Designing a minibinder against sulfopyruvate decarboxylase subunit beta

The surface covered by this binder was a mostly helical patch on sulfopyruvate decarboxylase subunit beta from Chloroflexota, with hydrophobic side chains interspersed among serines and asparagines. All structures and binding effects described here were computed, and none was tested experimentally.

Target sequence: MSLFTRLEAIEIIMSELNDNDLVISTTGMISREVFYIKERTSNFYMIGSMGLASSFGLGIAMINKSKRVIVLDGDGSLLMSLNTLPLPKYLGISNFLHICLDNGLYQSTGSQKTISNSLDFKLITKSMGYENSYLIEGNQYELKNLIRFIPESLSFVNIKVSQEQDLEVPRVSIEPETICSRFSEHCSEK

Starting binder, 63 residues: RREALDRLRDIVEDYLDHGTPFSREQIISALEAAIFVAAKEADDEDDEEEIEELEELLLEALR

The binder's second helix lay across the target's L52 to N64 stretch and reached C180 to S188 in its C-terminal helix. The binder's first helix met target M62 and Y90, and the loop between the two binder helices sat by target N83 and L87. A script chose the edits and made each variant from the current lead, meaning the best design up to that point.

1. The first variant combined F36->M and D46->E. Binder F36, in the second helix, lay against target F44, F56, C180, F183 and S184, while D46, in the third, had no consistent contact with the target. After these edits, the binder was predicted to bind much more tightly, and this variant became the current lead. M36 reached the same target residues, and E46 stayed off the interface. A flexible methionine may have fitted this aromatic-rich patch more easily than a rigid ring, but the edits were never separated, so neither can be given the credit.

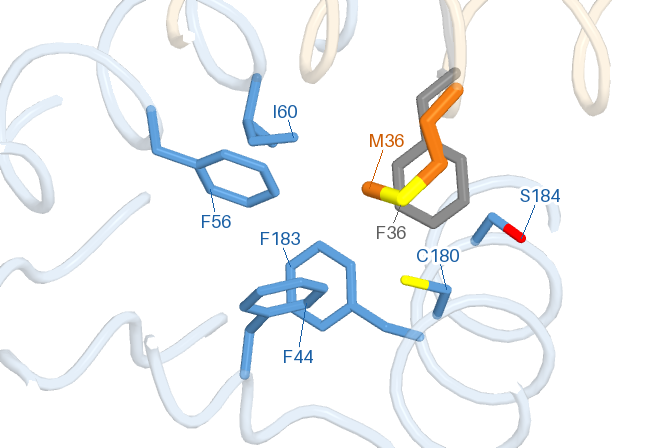
F36->M near target F44, F56, C180, F183 and S184, with the old side chain gray, the new one orange and target residues blue. Each close-up shows one of several predicted models, with close polar atoms joined by dashes; the discussion ignores those that don't recur across predictions.

2. V37->S changed a second-helix residue that rested against target I60, I63 and C187. The edit was unfavorable for predicted binding and was dropped. S37 kept C187 and hydrogen-bonded to target N64, but no longer touched either isoleucine. The binder's M36 traded packing against target S184 for a backbone hydrogen bond to it, while its Q26 and A38 lost target T84 and I63, respectively. The new hydrogen bonds apparently did not make up for the lost hydrophobic cover.

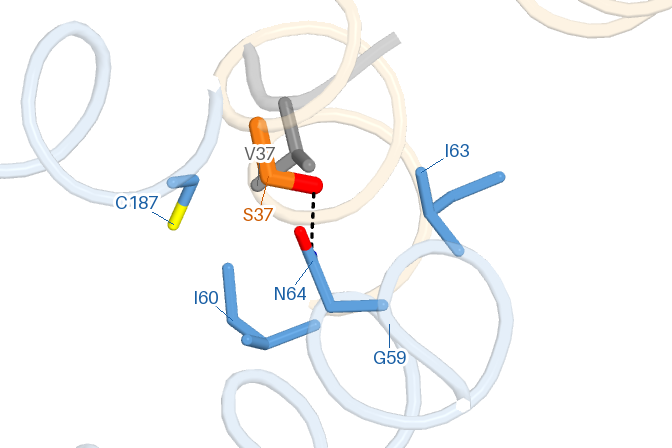
V37->S beside target I60, I63, N64 and C187.

3. A30->L replaced a second-helix alanine that only grazed target S55, F56 and G59. Modeled binding rose, and the variant took over as the current lead. L30 settled against target S55, L58 and G59, although binder M36 lost touch with target F44. Glycine has no side chain, so G59 probably left a hollow that alanine underfilled and leucine could occupy, burying nonpolar surface next to L58.

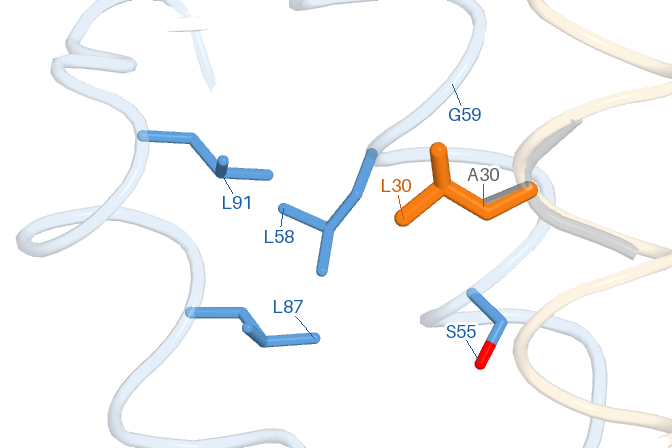
A30->L among target S55, L58, G59, L87 and L91.

4. E45->P fell in the binder's third helix, where the glutamate had no lasting contact with the target. After this edit, the binder likely bound about as before, and the current lead was kept. P45 made no regular contact either. Proline often disrupts helices, but it may have been tolerated because this position was near the start of one and away from the interface.

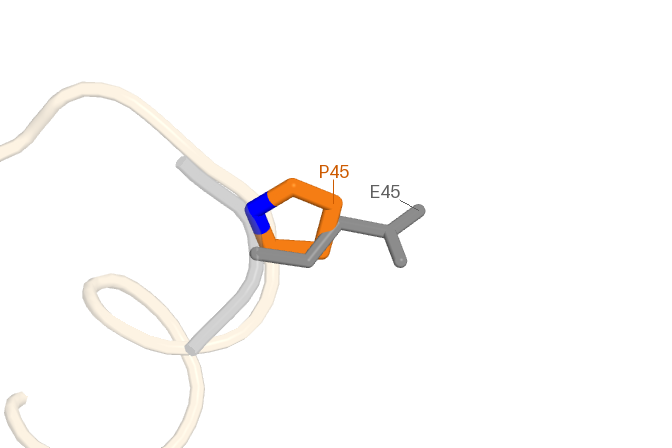
E45->P, with no target residue close enough to be drawn.

5. S29->L and K40->F came together, both in the second helix. Binder S29 brushed target M46, L52, S55 and F56, while K40 leaned on target S184 and formed a salt bridge with E185. The pair was strongly unfavorable for predicted binding and was discarded. L29 still only skimmed target M46, S55 and F56, and F40 lay against S184, E185 and S188 without the salt bridge. Binder L30 also lost target S55, and E41 lost S188. Crowding by the leucine or a poor match between the ring and its polar surroundings could each explain the result.

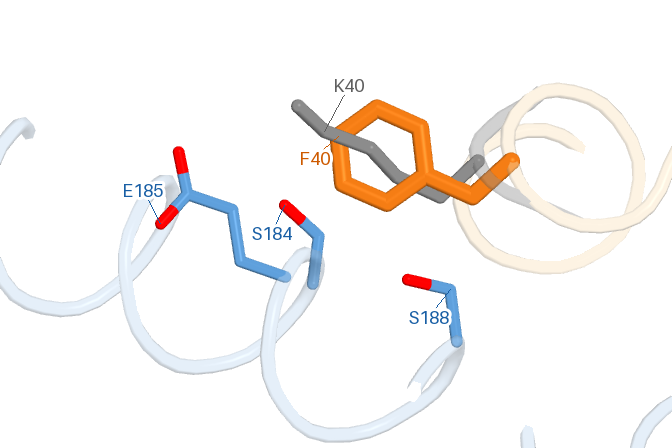
K40->F, one of the variant's two edits, beside target S184, E185 and S188.

6. L30->P altered the leucine seated against target S55, L58 and G59. Computed binding dropped sharply, so L30 stayed. P30 kept S55 and L58 but lost G59, and the binder moved on the target. Its A4 left target M62, its R7 gave up Y90 for I63, and its I11 and F22 picked up M62 and Y90, respectively. Proline cannot donate a backbone hydrogen bond, so in mid-helix it probably distorted the main binding element as well as filling less of the hollow.

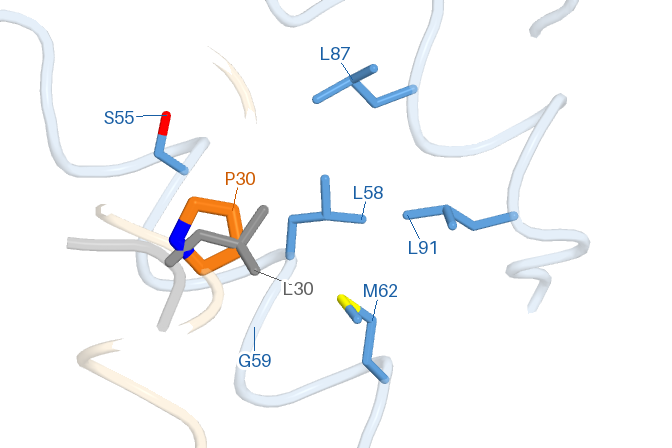
L30->P near target S55, L58, G59 and M62.

7. E25->R reversed the charge of a residue early in the second helix that touched target L52. After the edit, the binder was expected to bind much as before, and the change was not carried forward. R25 kept L52 and added a hydrogen bond to target S49. Either side chain can lay its aliphatic stem against a leucine, and a hydrogen bond at the rim may gain little because it competes with water.

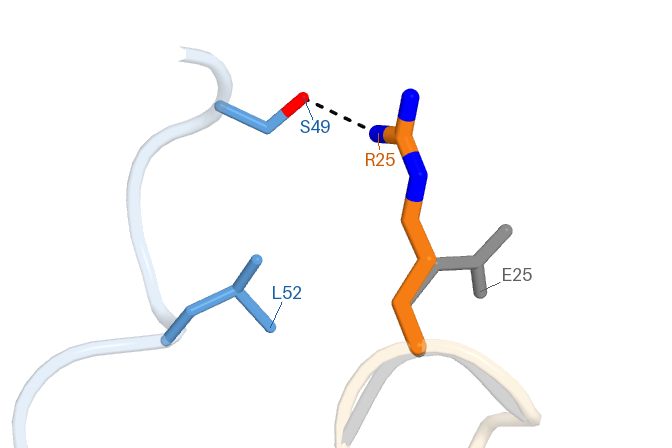
E25->R next to target S49 and L52.

8. M36->D changed the methionine lying against target F56, F183 and S184. This was unfavorable for modeled binding, and M36 was retained. D36 made only glancing contact with target C180 and S184 and reached neither phenylalanine. A short, charged side chain likely left the aromatic patch uncovered and was costly to remove from water. This suggested that the position needed a sizeable nonpolar group, without settling which edit had helped in variant 1.

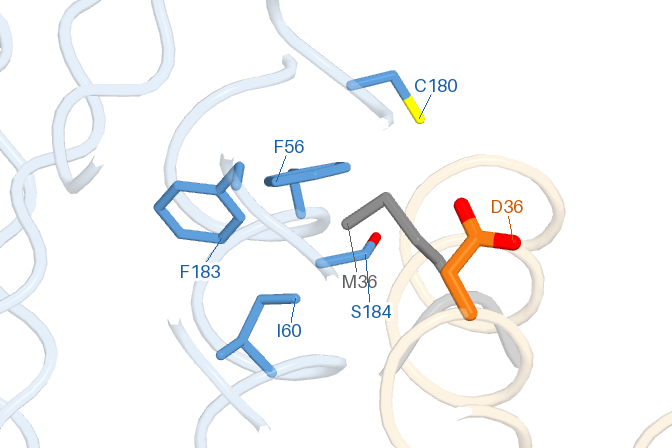
M36->D facing target F56, C180, F183 and S184.

9. A34->I involved a second-helix alanine that sat against target G59 and I63. Predicted binding fell, and the alanine was kept. I34 added target M62, as did binder L5, but binder L30 lost target S55 and G59, and V37 lost I60. The branched side chain seems to have wedged the helices apart where they ran close, gaining contact for itself at its neighbors' expense.

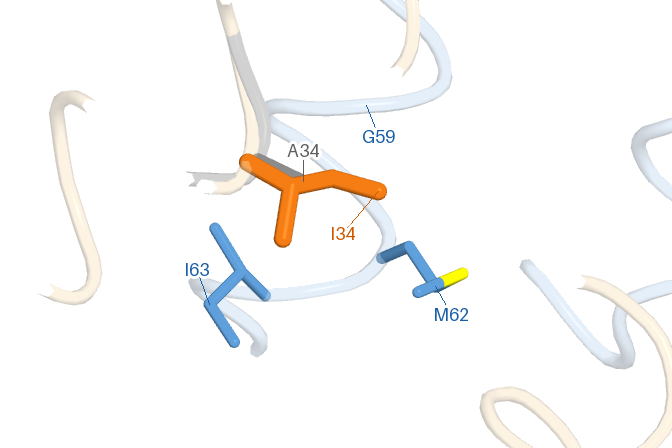
A34->I against target G59, M62 and I63.

10. L54->R was in the binder's third helix, where the leucine had only marginal contact with target M62 and I63. After this edit, the binder likely bound far more loosely, and the variant was set aside. The complex could not be modeled reliably, so the arginine's contacts were unknown. The leucine's slight contacts do not explain so large an effect. It may have supported the binder's own core, or a charge may have been poorly tolerated beside those hydrophobic target residues.

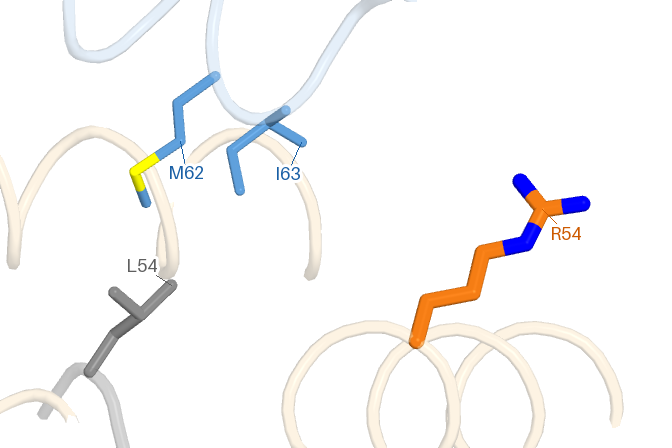
L54->R near target M62 and I63, with the variant overlaid on the current lead's pose.

11. L30->Q returned to the leucine that contacted target S55, L58 and G59. The edit was highly unfavorable for computed binding and was not kept. No trustworthy placement of the binder emerged. Glutamine is roughly leucine's size and comfortable in helices, so its polar amide was the likely problem. Together with the alanine and proline results, this pointed to a site that preferred nonpolar bulk on an intact helix.

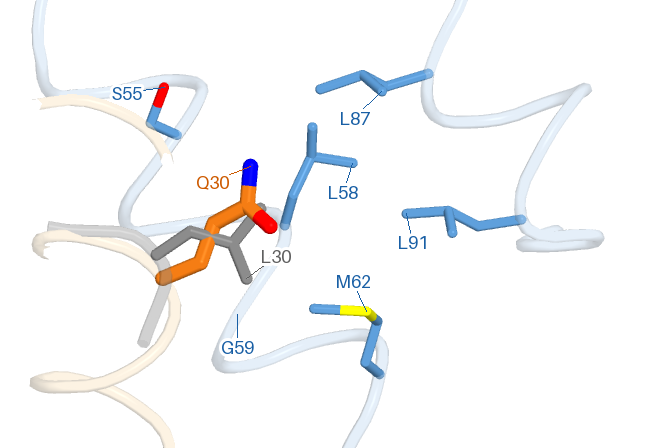
L30->Q among target S55, L58, G59, L87 and L91.

12. K40->Y and E41->F changed adjacent residues late in the second helix. Binder K40 touched target S184 and paired with E185, while E41 hydrogen-bonded to target N64 and lay against N64 and S188. With both edits, predicted binding dropped steeply, and the current lead stood. The binder's position was too uncertain to assign new contacts. Two large rings may have been a poor fit for this polar edge, and phenylalanine could not replace the hydrogen bond to N64, but the individual effects were not resolved.

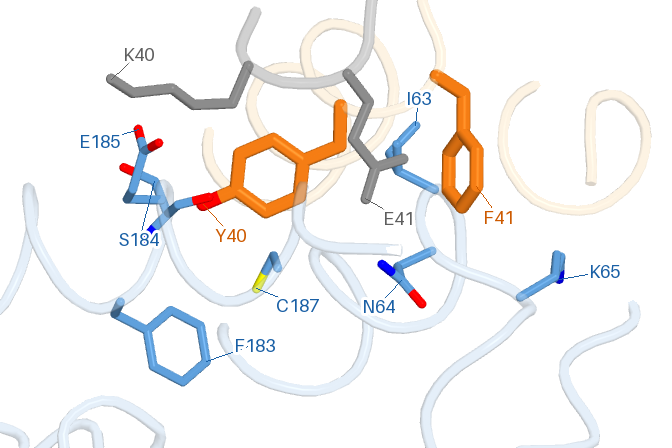
K40->Y and E41->F near target N64, S184 and E185, with the variant overlaid on the current lead's pose.

13. A34->P revisited the alanine facing target G59 and I63. After the edit, the binder was expected to bind much more loosely, and A34 again stayed. P34 touched target G59, M62 and I63, and binder M36 regained target F44. However, binder L30 lost target G59, M36 lost S184, and E41 lost its packing against N64. As with isoleucine, extra contact here came with losses along the helix, and backbone strain from proline plausibly made the penalty larger.

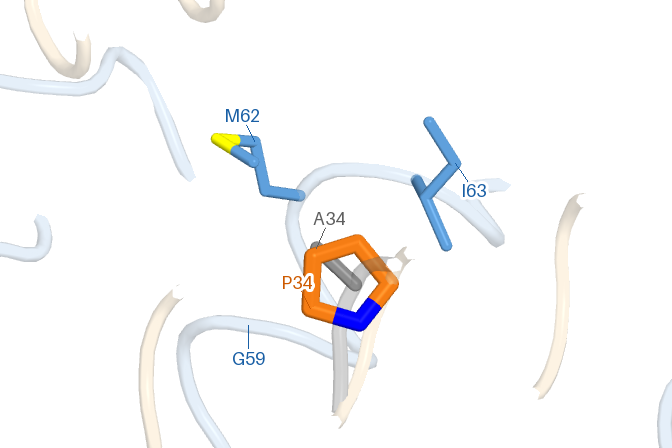
A34->P against target G59, M62 and I63.

14. D10->N removed a charge from a first-helix residue that just reached target Y90. The edit was neutral for predicted binding and was not adopted. N10 made the same faint contact, suggesting that this peripheral charge contributed little.

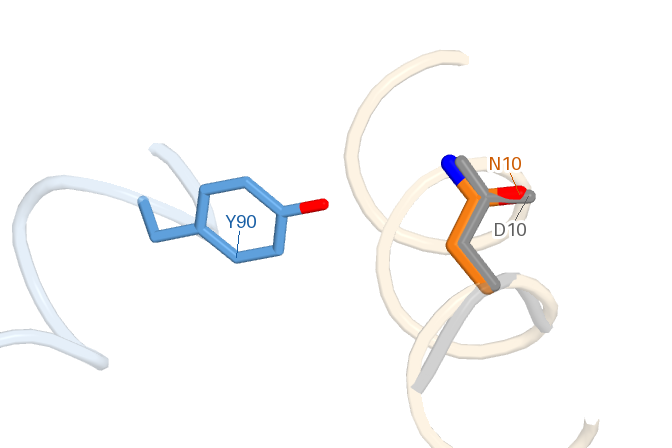
D10->N beside target Y90.

15. F22->L changed the binder loop residue that rested against target N83, T84 and L87. Modeled binding rose, and the variant became the current lead. L22 touched the same residues, so the contacts alone do not explain the gain. A smaller aliphatic side chain may have nested against L87 more comfortably than the flat ring did.

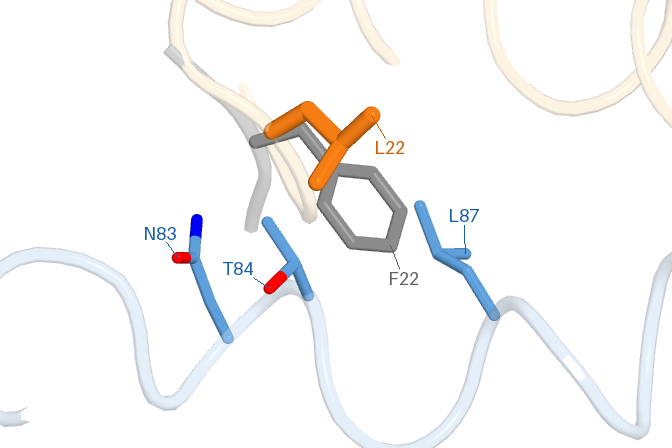
F22->L against target N83, T84 and L87.

16. K40->V replaced, on its own, the lysine that touched target S184 and formed the salt bridge with E185. After this edit, the binder likely bound about as well as before, and K40 was retained. V40 lay against target S184 and S188 with no salt bridge. That ion pair therefore looked dispensable, and its loss alone was unlikely to explain variants 5 and 12, where ring bulk or the accompanying edits were better suspects.

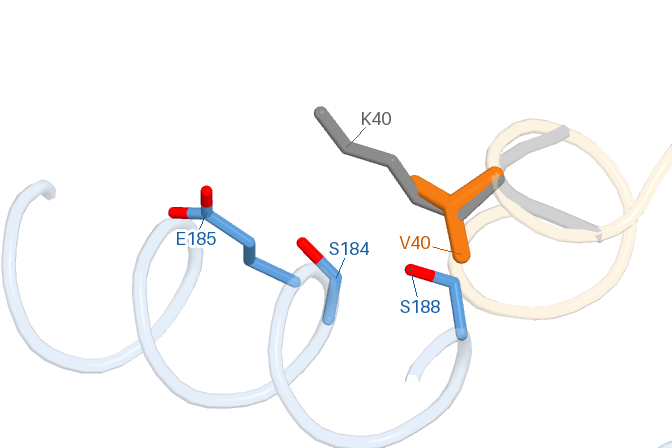
K40->V beside target S184, E185 and S188.

The best design overall was variant 15, which carried F22->L, A30->L, F36->M and D46->E. It had a confidently modeled interface and was predicted to bind far better than the starting binder.

Final sequence: RREALDRLRDIVEDYLDHGTPLSREQIISLLEAAIMVAAKEADDEEDEEEIEELEELLLEALR

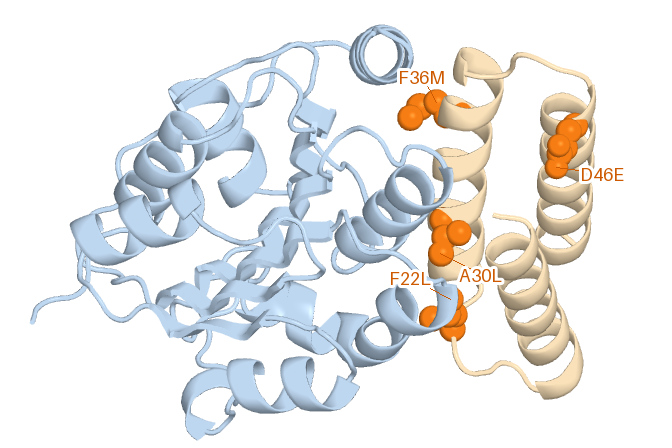
The whole final complex, with the target pale blue, the binder pale orange and the side chains that differ from the start shown as orange spheres.

For this target, the predictions favored an unbroken second helix with nonpolar side chains matched to the available space. That meant leucine at binder position 30 against target S55, L58 and G59, and a small alanine at 34 against G59 and I63. It also meant a long nonpolar residue such as methionine at 36 by target F56 and F183, and valine at 37 over I60, I63 and C187. In the loop, leucine was preferred to phenylalanine at 22, beside target L87. Binder L54 was worth keeping despite its slight contact, whereas positions 10, 25, 40 and 45 each tolerated the single edit tried.

The predictions argued against polar or charged residues at binder positions 30, 36, 37 and 54, proline at 30 or 34, and added bulk at 34. Aromatic residues at the polar edge around 40 and 41 also called for caution, though they were only tried in paired edits. Overall, a snug hydrophobic fit appeared to matter more than extra hydrogen bonds or the salt bridge at the rim.